How do you cover a protein surface that is oily in one place and charged right beside it? Nonpolar side chains gain from being hidden from water, whereas carboxylates and exposed backbone need new polar partners when water is taken away. That was the problem posed by our target, a RelE/ParE family toxin of a type II toxin-antitoxin system from unclassified Actinomycetota, possibly just one domain of it. The binder was a nanobody. Every structure and outcome you will hear about was predicted by computer, and none was tested at the bench.

The target sequence was: MEFTATPEFLEVYTILDDPTAECVDRAIRRVLVQPDSAWARQNRVVGELGSSWLIALRCHGHDLALYWRQVEAESVELLLLLRQ

The starting nanobody was: QVQLQESGGGLEQAGDSLRLSCAASGLTISNHRMGWFRQAPGKEREFVAYITKRGDIAYYTNSVKGRFTISRDNAKNTVYLQMNSLKPEDTAVYYCARRLTSGEYVSVSEAFYWGQGTQVTVSS

In silico complex, binder last:
Amino acid sequence: MEFTATPEFLEVYTILDDPTAECVDRAIRRVLVQPDSAWARQNRVVGELGSSWLIALRCHGHDLALYWRQVEAESVELLLLLRQ
Amino acid sequence: QVQLQESGGGLEQAGDSLRLSCAASGLTISNHRMGWFRQAPGKEREFVAYITKRGDIAYYTNSVKGRFTISRDNAKNTVYLQMNSLKPEDTAVYYCARRLTSGEYVSVSEAFYWGQGTQVTVSS
């Protein structure tokens, strides 16, 4: 599974501490292996540009939301990483 | 005495390939997430590529995805950036960066230790 990441995602991701970044990496790995899984698609977010998916993550006491979408059958995009 | 030394920059033509190297000393890169950033004249430093400690996931900015490949050779304590299908817009100083391992950071400049840079120039 190929993927891209938006600048908005990367701005947050690159400054995470190591344990939190590793937690996010595990979630991304799960999405890339099984993008159609119930876990990967647990929350649908519909907007003007179509559907995306939100994954709630709990990483070392931090609550994060990972937003992603299916771009092509073999390609996904990491849209945003938010702290609560 | 931590040093990151980039090398391999030069003058290339559009469509050429080039490999940058980042040799580390005073640290063991296997303990660090590593990346490449670039700064074109008159622009701010921008993210290019980033590789996890394990090397199993690599992140790329959209404009280089599919053309550039980041890799690491922990035995040689070196990080590489393979740049294929070079374009004039890839012209920049390329910086190797080591992710600092502790603390929360408010900016990229605070989160990374930077090399001195190597110039890549691509003519049309």

Numbering ran sequentially along each chain, without an antibody scheme. The target offered a nonpolar patch around Phe3, Phe9, Leu10, Tyr13 and Ile28, a short loop at Leu16 and Asp17, and a helix carrying the acidic Asp18, Glu22 and Asp25, followed by the basic Arg29. Each variant was built on the best design so far, the current lead, and compared with it. All mutations were in the binder.

We began with p.Arg33Phe, which ranked far lower than the starting design. In CDR1, Arg33 had formed a salt bridge with target Asp18 and a hydrogen bond to the backbone of target Leu16. A phenyl ring could supply neither, and no reliable binding arrangement was predicted.

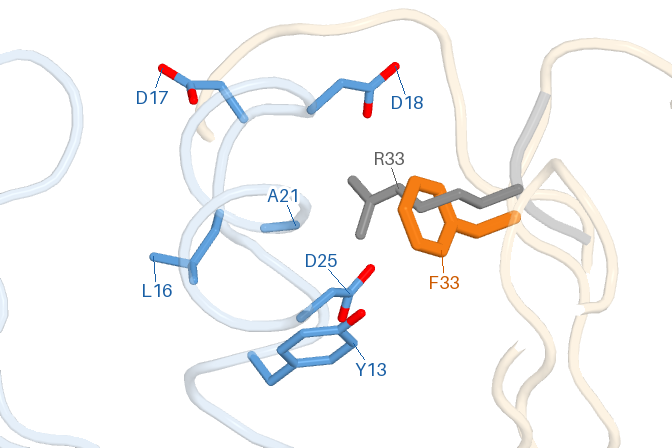
The p.Arg33Phe mutation near target Leu16 and Asp18, with the old side chain gray, the new one orange and target residues blue. Each close-up shows one of several predicted models, with close polar atoms joined by dashes; the discussion ignores those that don't recur across predictions.

The mutation p.Arg99Thr was expected to hurt. From CDR3, Arg99 had hydrogen-bonded to the backbone of target Thr14, Ile15 and Leu16 while resting against Ile15. Threonine, presumably too short for that job, only grazed target Leu16 and Asp18. Binder Lys53 also lost its salt bridge to target Asp18.

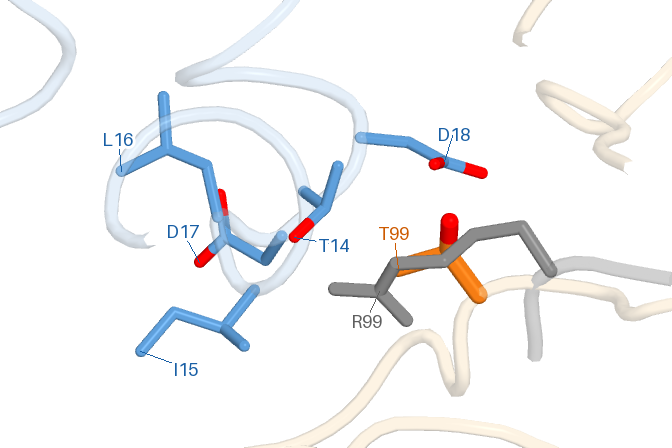
The p.Arg99Thr mutation beside target residues Thr14 through Asp18.

With p.Arg33Val, the design ranked far lower. Again the complex could not be modelled with confidence. Since a small nonpolar residue failed as a large one had, the likely cause was the loss of arginine's charge and hydrogen bonding.

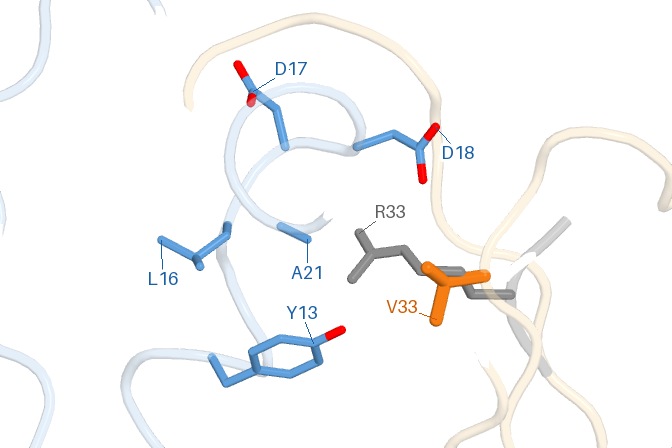
The p.Arg33Val mutation with target Tyr13, Leu16, Asp18 and Ala21.

Next, p.Thr52Asn/p.Tyr59Trp/p.Ser107Ala left the ranking about level. In CDR2, Tyr59 had covered the target's nonpolar patch and hydrogen-bonded to its Asp25. Tryptophan spread further, onto target Thr4, Ala5 and Leu78, but gave up that bond. Meanwhile Asn52 bonded to Asp25, which threonine had only brushed, and CDR3 position 107 stayed in slight contact with target Ile15. Gains and losses may have cancelled, and the starting design remained the current lead.

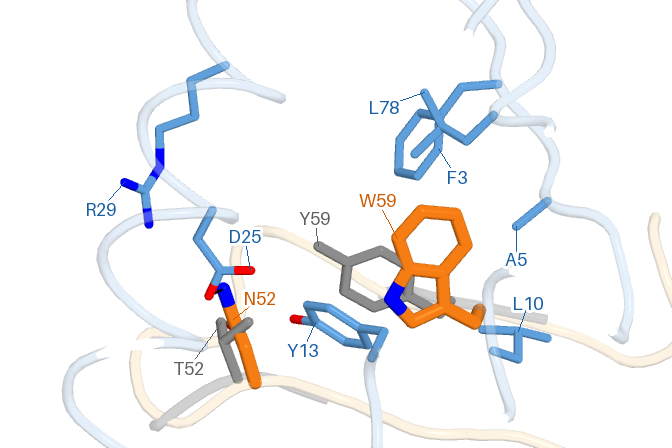
The p.Tyr59Trp and p.Thr52Asn mutations among target Phe3, Leu10, Tyr13, Asp25 and Leu78.

Then came p.Leu100Asp, which was expected to help and became the current lead. This CDR3 leucine had scarcely reached target Asp18, and aspartate made no lasting contact. Elsewhere, binder His32 gained a hydrogen bond to Asp18, while Lys53 lost its bridge to Asp18 and Arg99 its bond to the target's Thr14 backbone. Any benefit was probably indirect, perhaps through the shape of the loop.

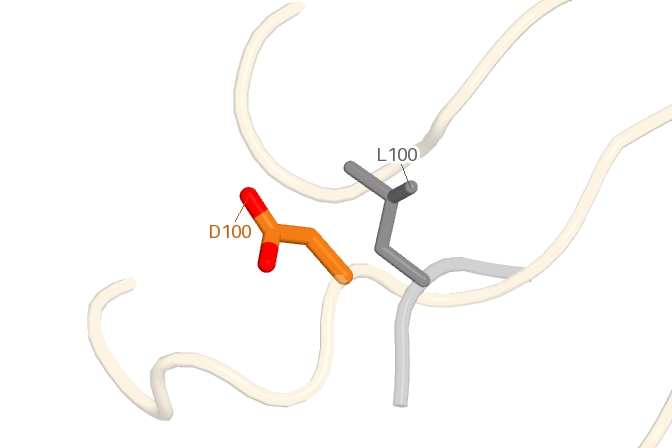
The p.Leu100Asp mutation, with no target residue near enough to draw.

Further along CDR3, p.Glu104Pro ranked lower. In the current lead, Glu104 had no persistent contact with the target, and proline had none either, although binder Arg99 now leaned on target Leu16. The contacts did not explain the drop; proline may have constrained the loop unfavorably.

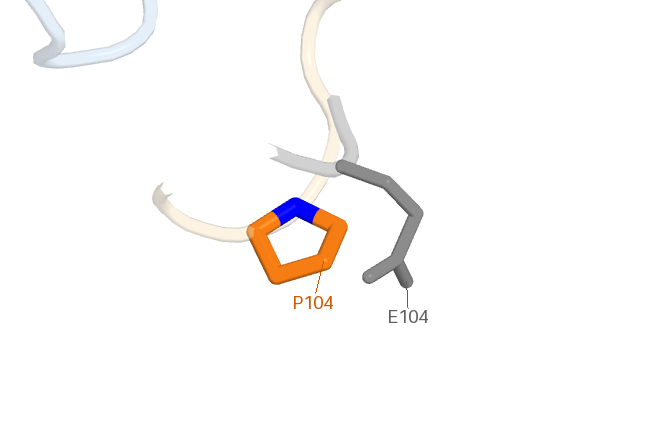
The p.Glu104Pro mutation, with no target residue in drawing range.

The substitution p.Arg99Lys was predicted to hurt. Lysine kept the positive charge and the packing against target Ile15, but lost the hydrogen bonds to the backbone of Ile15 and Leu16. Charge alone thus seemed insufficient. Arginine's flat guanidinium group can donate to neighboring carbonyls in a way that an amine cannot easily copy.

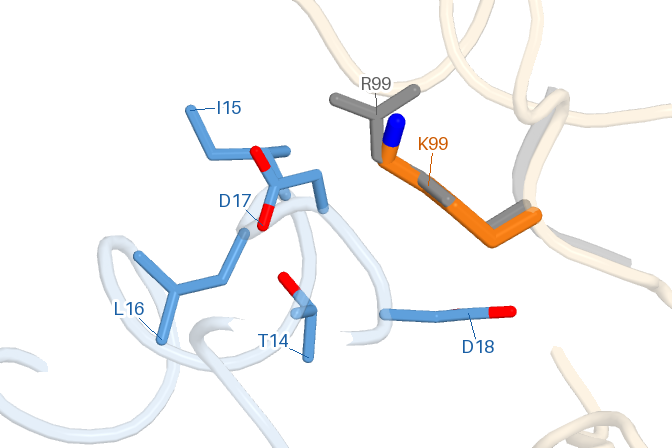
The p.Arg99Lys mutation beside target Thr14, Ile15 and Leu16.

At the same position, p.Arg99Gln ranked far lower. Glutamine bonded to the backbone of target Thr14 instead of Ile15 and Leu16, and the interface shifted. Binder Arg33 left the Leu16 backbone and picked up target Tyr13 and Asp25, His32 lost target Asp18 as Lys53 regained it, and framework Phe47 came off Thr14. Arg99 apparently helped hold its neighbors in register.

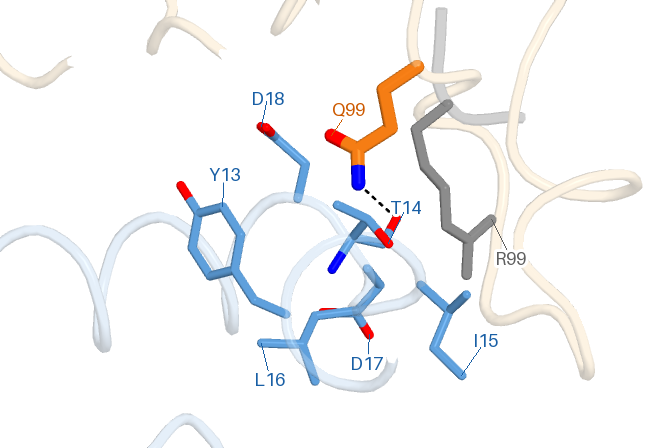
The p.Arg99Gln mutation with target residues Tyr13 through Asp18.

For p.Ile57Val, the ranking fell a long way. Yet this CDR2 residue lay against target Phe3 and Arg29 both before and after. Binder His32 lost its bond to target Asp18, Lys53 moved onto Asp18, and Tyr59 reached target Leu78. A smaller side chain might have filled the space less well, but the contacts did not account for so large a penalty.

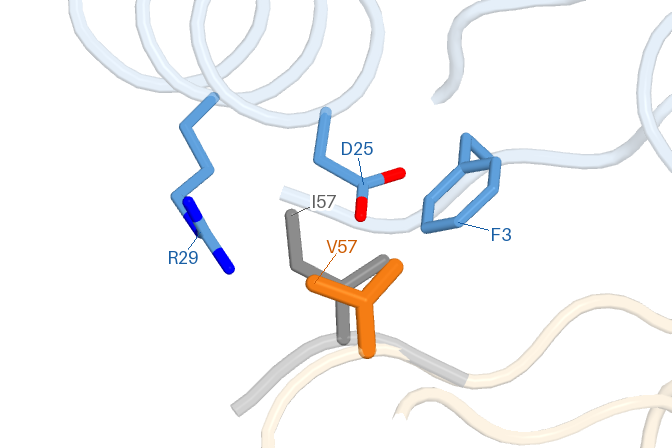
The p.Ile57Val mutation next to target Phe3, Asp25 and Arg29.

The combination p.His32Tyr/p.Ile57Met/p.Phe112His ranked higher and was carried forward as the current lead. Met57 packed against target Ile28 and Arg29, where isoleucine had met Phe3 and Arg29. In CDR1, Tyr32 only skimmed target Asp18, giving up histidine's hydrogen bond, and in CDR3, His112 made less contact with target Thr14 than phenylalanine had. Binder Arg99 also settled against target Leu16. Flexible methionine plausibly suited the nonpolar patch, but no one mutation could take the credit.

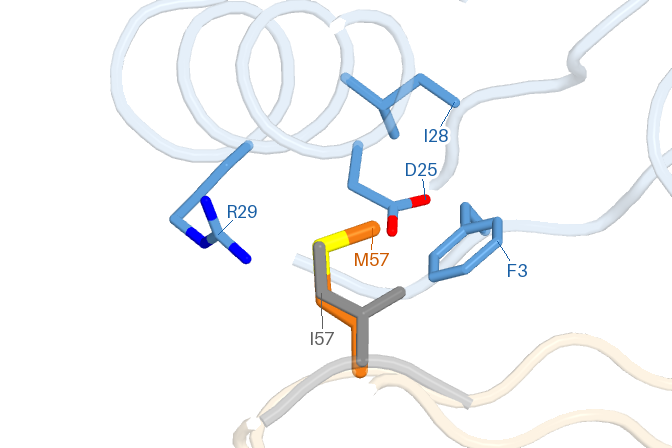
The p.Ile57Met mutation among target Phe3, Asp25, Ile28 and Arg29.

We moved on to p.Tyr32Phe/p.Thr52Leu/p.Tyr105Lys, which was expected to hurt. Phe32 lost the faint contact with target Asp18. Leu52 pressed on target Asp25, and Lys105 in CDR3 made a backbone-to-backbone hydrogen bond with target Ile15; their predecessors had merely grazed those residues. However, binder Arg33 came away from target Ala21, and Arg99 from Leu16. Crowding a carboxylate with leucine may have been costly, though that change was never tried alone.

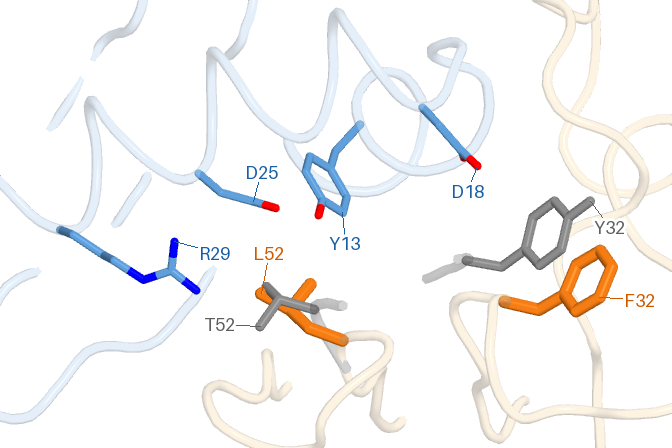
The p.Thr52Leu and p.Tyr32Phe mutations with target Tyr13, Asp18, Asp25 and Arg29.

Within CDR3, p.Asp100Pro/p.Val106Asp/p.His112Leu ranked far lower. Leu112 restored packing against target Thr14, Asp106 lost valine's light touch on target Ile15, and position 100 still had no stable partner. Those small differences hardly explained the result. Proline or the relocated negative charge might have disturbed the loop.

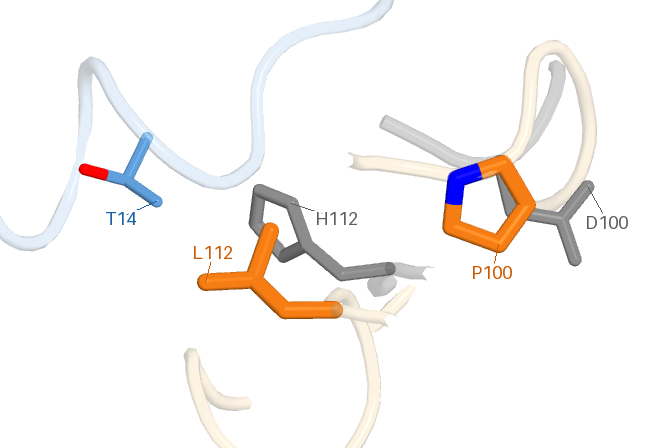
The p.His112Leu and p.Asp100Pro mutations, with target Thr14.

Back in CDR2, p.Asp56Trp was expected to hurt badly. Asp56 had formed a salt bridge with target Arg29, and with tryptophan there, no trustworthy complex emerged. The missing charge, the added bulk or both could have been responsible.

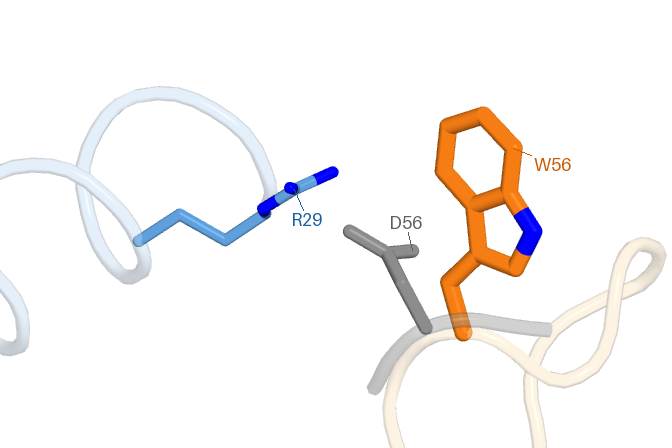
The p.Asp56Trp mutation beside target Arg29.

The variant p.Tyr50Phe/p.Tyr59Phe/p.Ser107Ile ranked much lower. Phe50 in CDR2 still lay against target Tyr13, while Ile107 lost serine's marginal contact with target Ile15. Phe59 stayed on the nonpolar patch but lost target Ile28 and the hydrogen bond to Asp25. Binder Arg33, Lys65 and Arg99 also lost bonds to the target backbone, at Leu16, Phe3 and Ile15 respectively. The missing hydroxyl at 59 was one suspect, since here, unlike in the tryptophan variant, there was no Asn52 to serve Asp25.

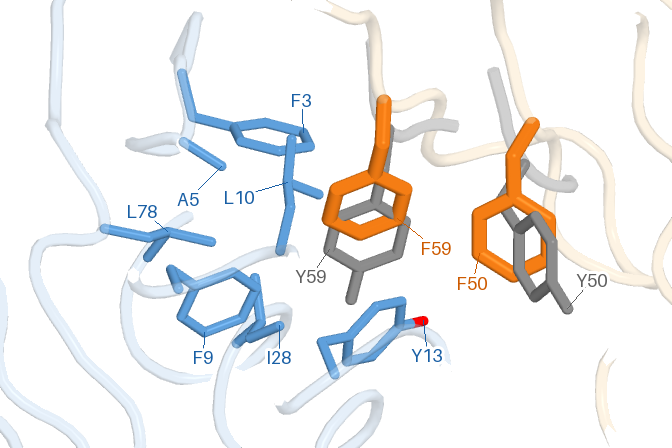
The p.Tyr59Phe and p.Tyr50Phe mutations against target Phe3, Phe9, Leu10, Tyr13 and Ile28.

With p.Tyr105Gln, the design ranked lower. The CDR3 tyrosine had only brushed target Ile15, and glutamine held no contact. Binder Arg99 slipped off target Leu16, although Met57 and Lys65 gained packing elsewhere. The ring may have supported the loop around Arg99, which would also fit the earlier variant containing Lys105.

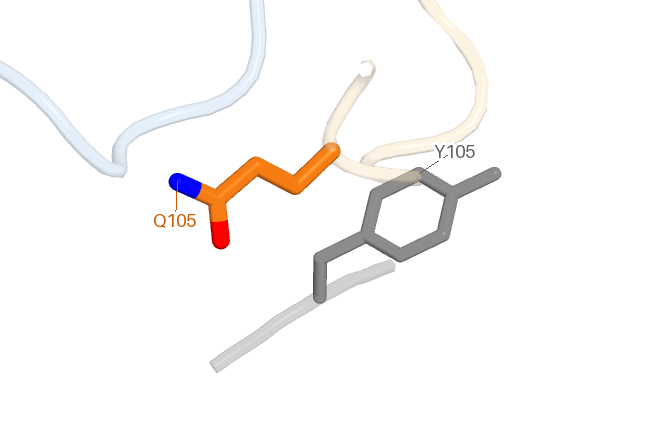
The p.Tyr105Gln mutation, with the old binder laid onto the new pose and no target residue close enough to show.

The mutation p.Thr101Asn was expected to help, and it gave us a new current lead. In CDR3, Thr101 had made no sustained contact. Asparagine packed against target Asp18 and hydrogen-bonded to both its side chain and its backbone. Binder Arg33 gained a backbone hydrogen bond with Asp18 too, while Arg99 stopped packing on target Ile15. A neutral amide, able to donate and accept hydrogen bonds, seemed well matched to the start of this acidic helix.

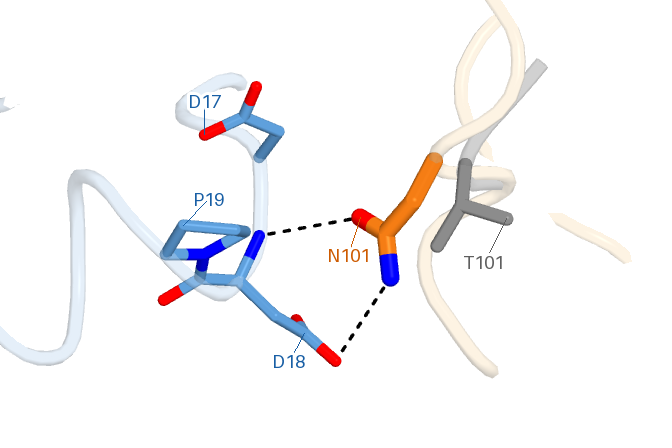
The p.Thr101Asn mutation beside target Asp17, Asp18 and Pro19.

For p.Arg54Lys, the ranking was essentially unchanged, and the current lead stood. In CDR2, Arg54 had sat near the like charge of target Arg29, whereas lysine made no regular contact. Binder Lys53 gained packing on target Glu22, and Arg33 lost a bond to the target's Tyr13 backbone. Either the repulsion was mild or its relief was offset.

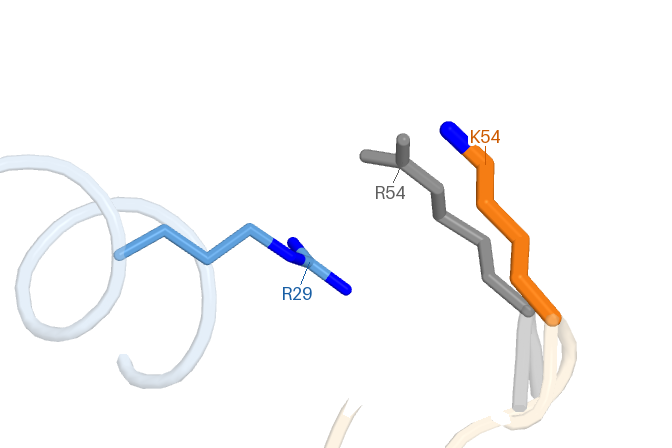
The p.Arg54Lys mutation near target Arg29.

One residue earlier, p.Lys53His was expected neither to help nor to hurt, and was not kept. Histidine traded the salt bridge with target Glu22 for packing against it, and binder Arg33 gained contact with target Tyr13. That ion pair appeared replaceable.

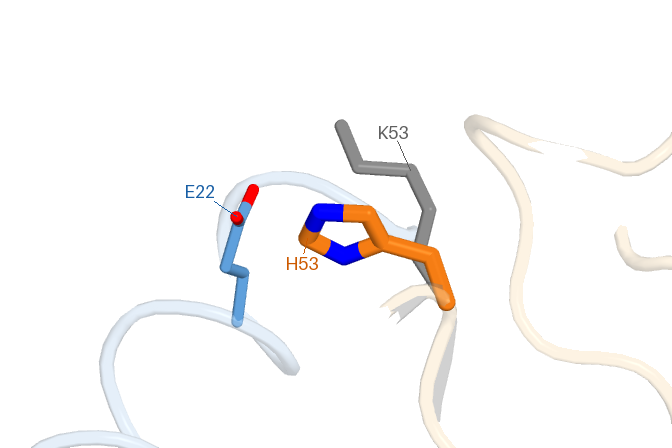
The p.Lys53His mutation next to target Glu22.

The best design overall therefore carried p.His32Tyr/p.Ile57Met/p.Leu100Asp/p.Thr101Asn/p.Phe112His. It ranked far higher than the start, with a confidently predicted interface.

Its sequence was: QVQLQESGGGLEQAGDSLRLSCAASGLTISNYRMGWFRQAPGKEREFVAYITKRGDMAYYTNSVKGRFTISRDNAKNTVYLQMNSLKPEDTAVYYCARRDNSGEYVSVSEAHYWGQGTQVTVSS

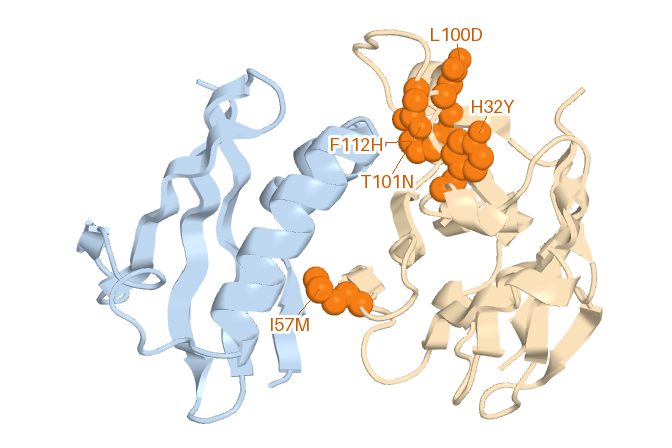
The whole final complex, with the target pale blue, the binder pale orange and side chains that differ from the start as orange spheres.

So what did this target want? The predictions favored arginine at binder positions 33 and 99, the former pairing with target Asp18 and both gripping the backbone in and around the Leu16 loop. They favored asparagine at 101, also engaging Asp18, and aspartate at 56, opposite target Arg29. Over the nonpolar patch, they favored a large aromatic residue at 59, with a hydrogen-bonding partner available for target Asp25, and isoleucine or, in combination, methionine at 57. Binder Phe47 and Tyr50 completed the packing around target Leu10, Tyr13 and Thr14, and Lys65 held the Phe3 backbone. Positions 53 and 54 tolerated the changes tried.

The predictions argued against replacing either key arginine, even with lysine at 99, against shrinking 57 to valine, and against exchanging Asp56 for a bulky ring. They also called for care in CDR3, where aspartate at 100 was favored but proline at 104 and glutamine at 105 were not, although those positions made little or no contact with the target.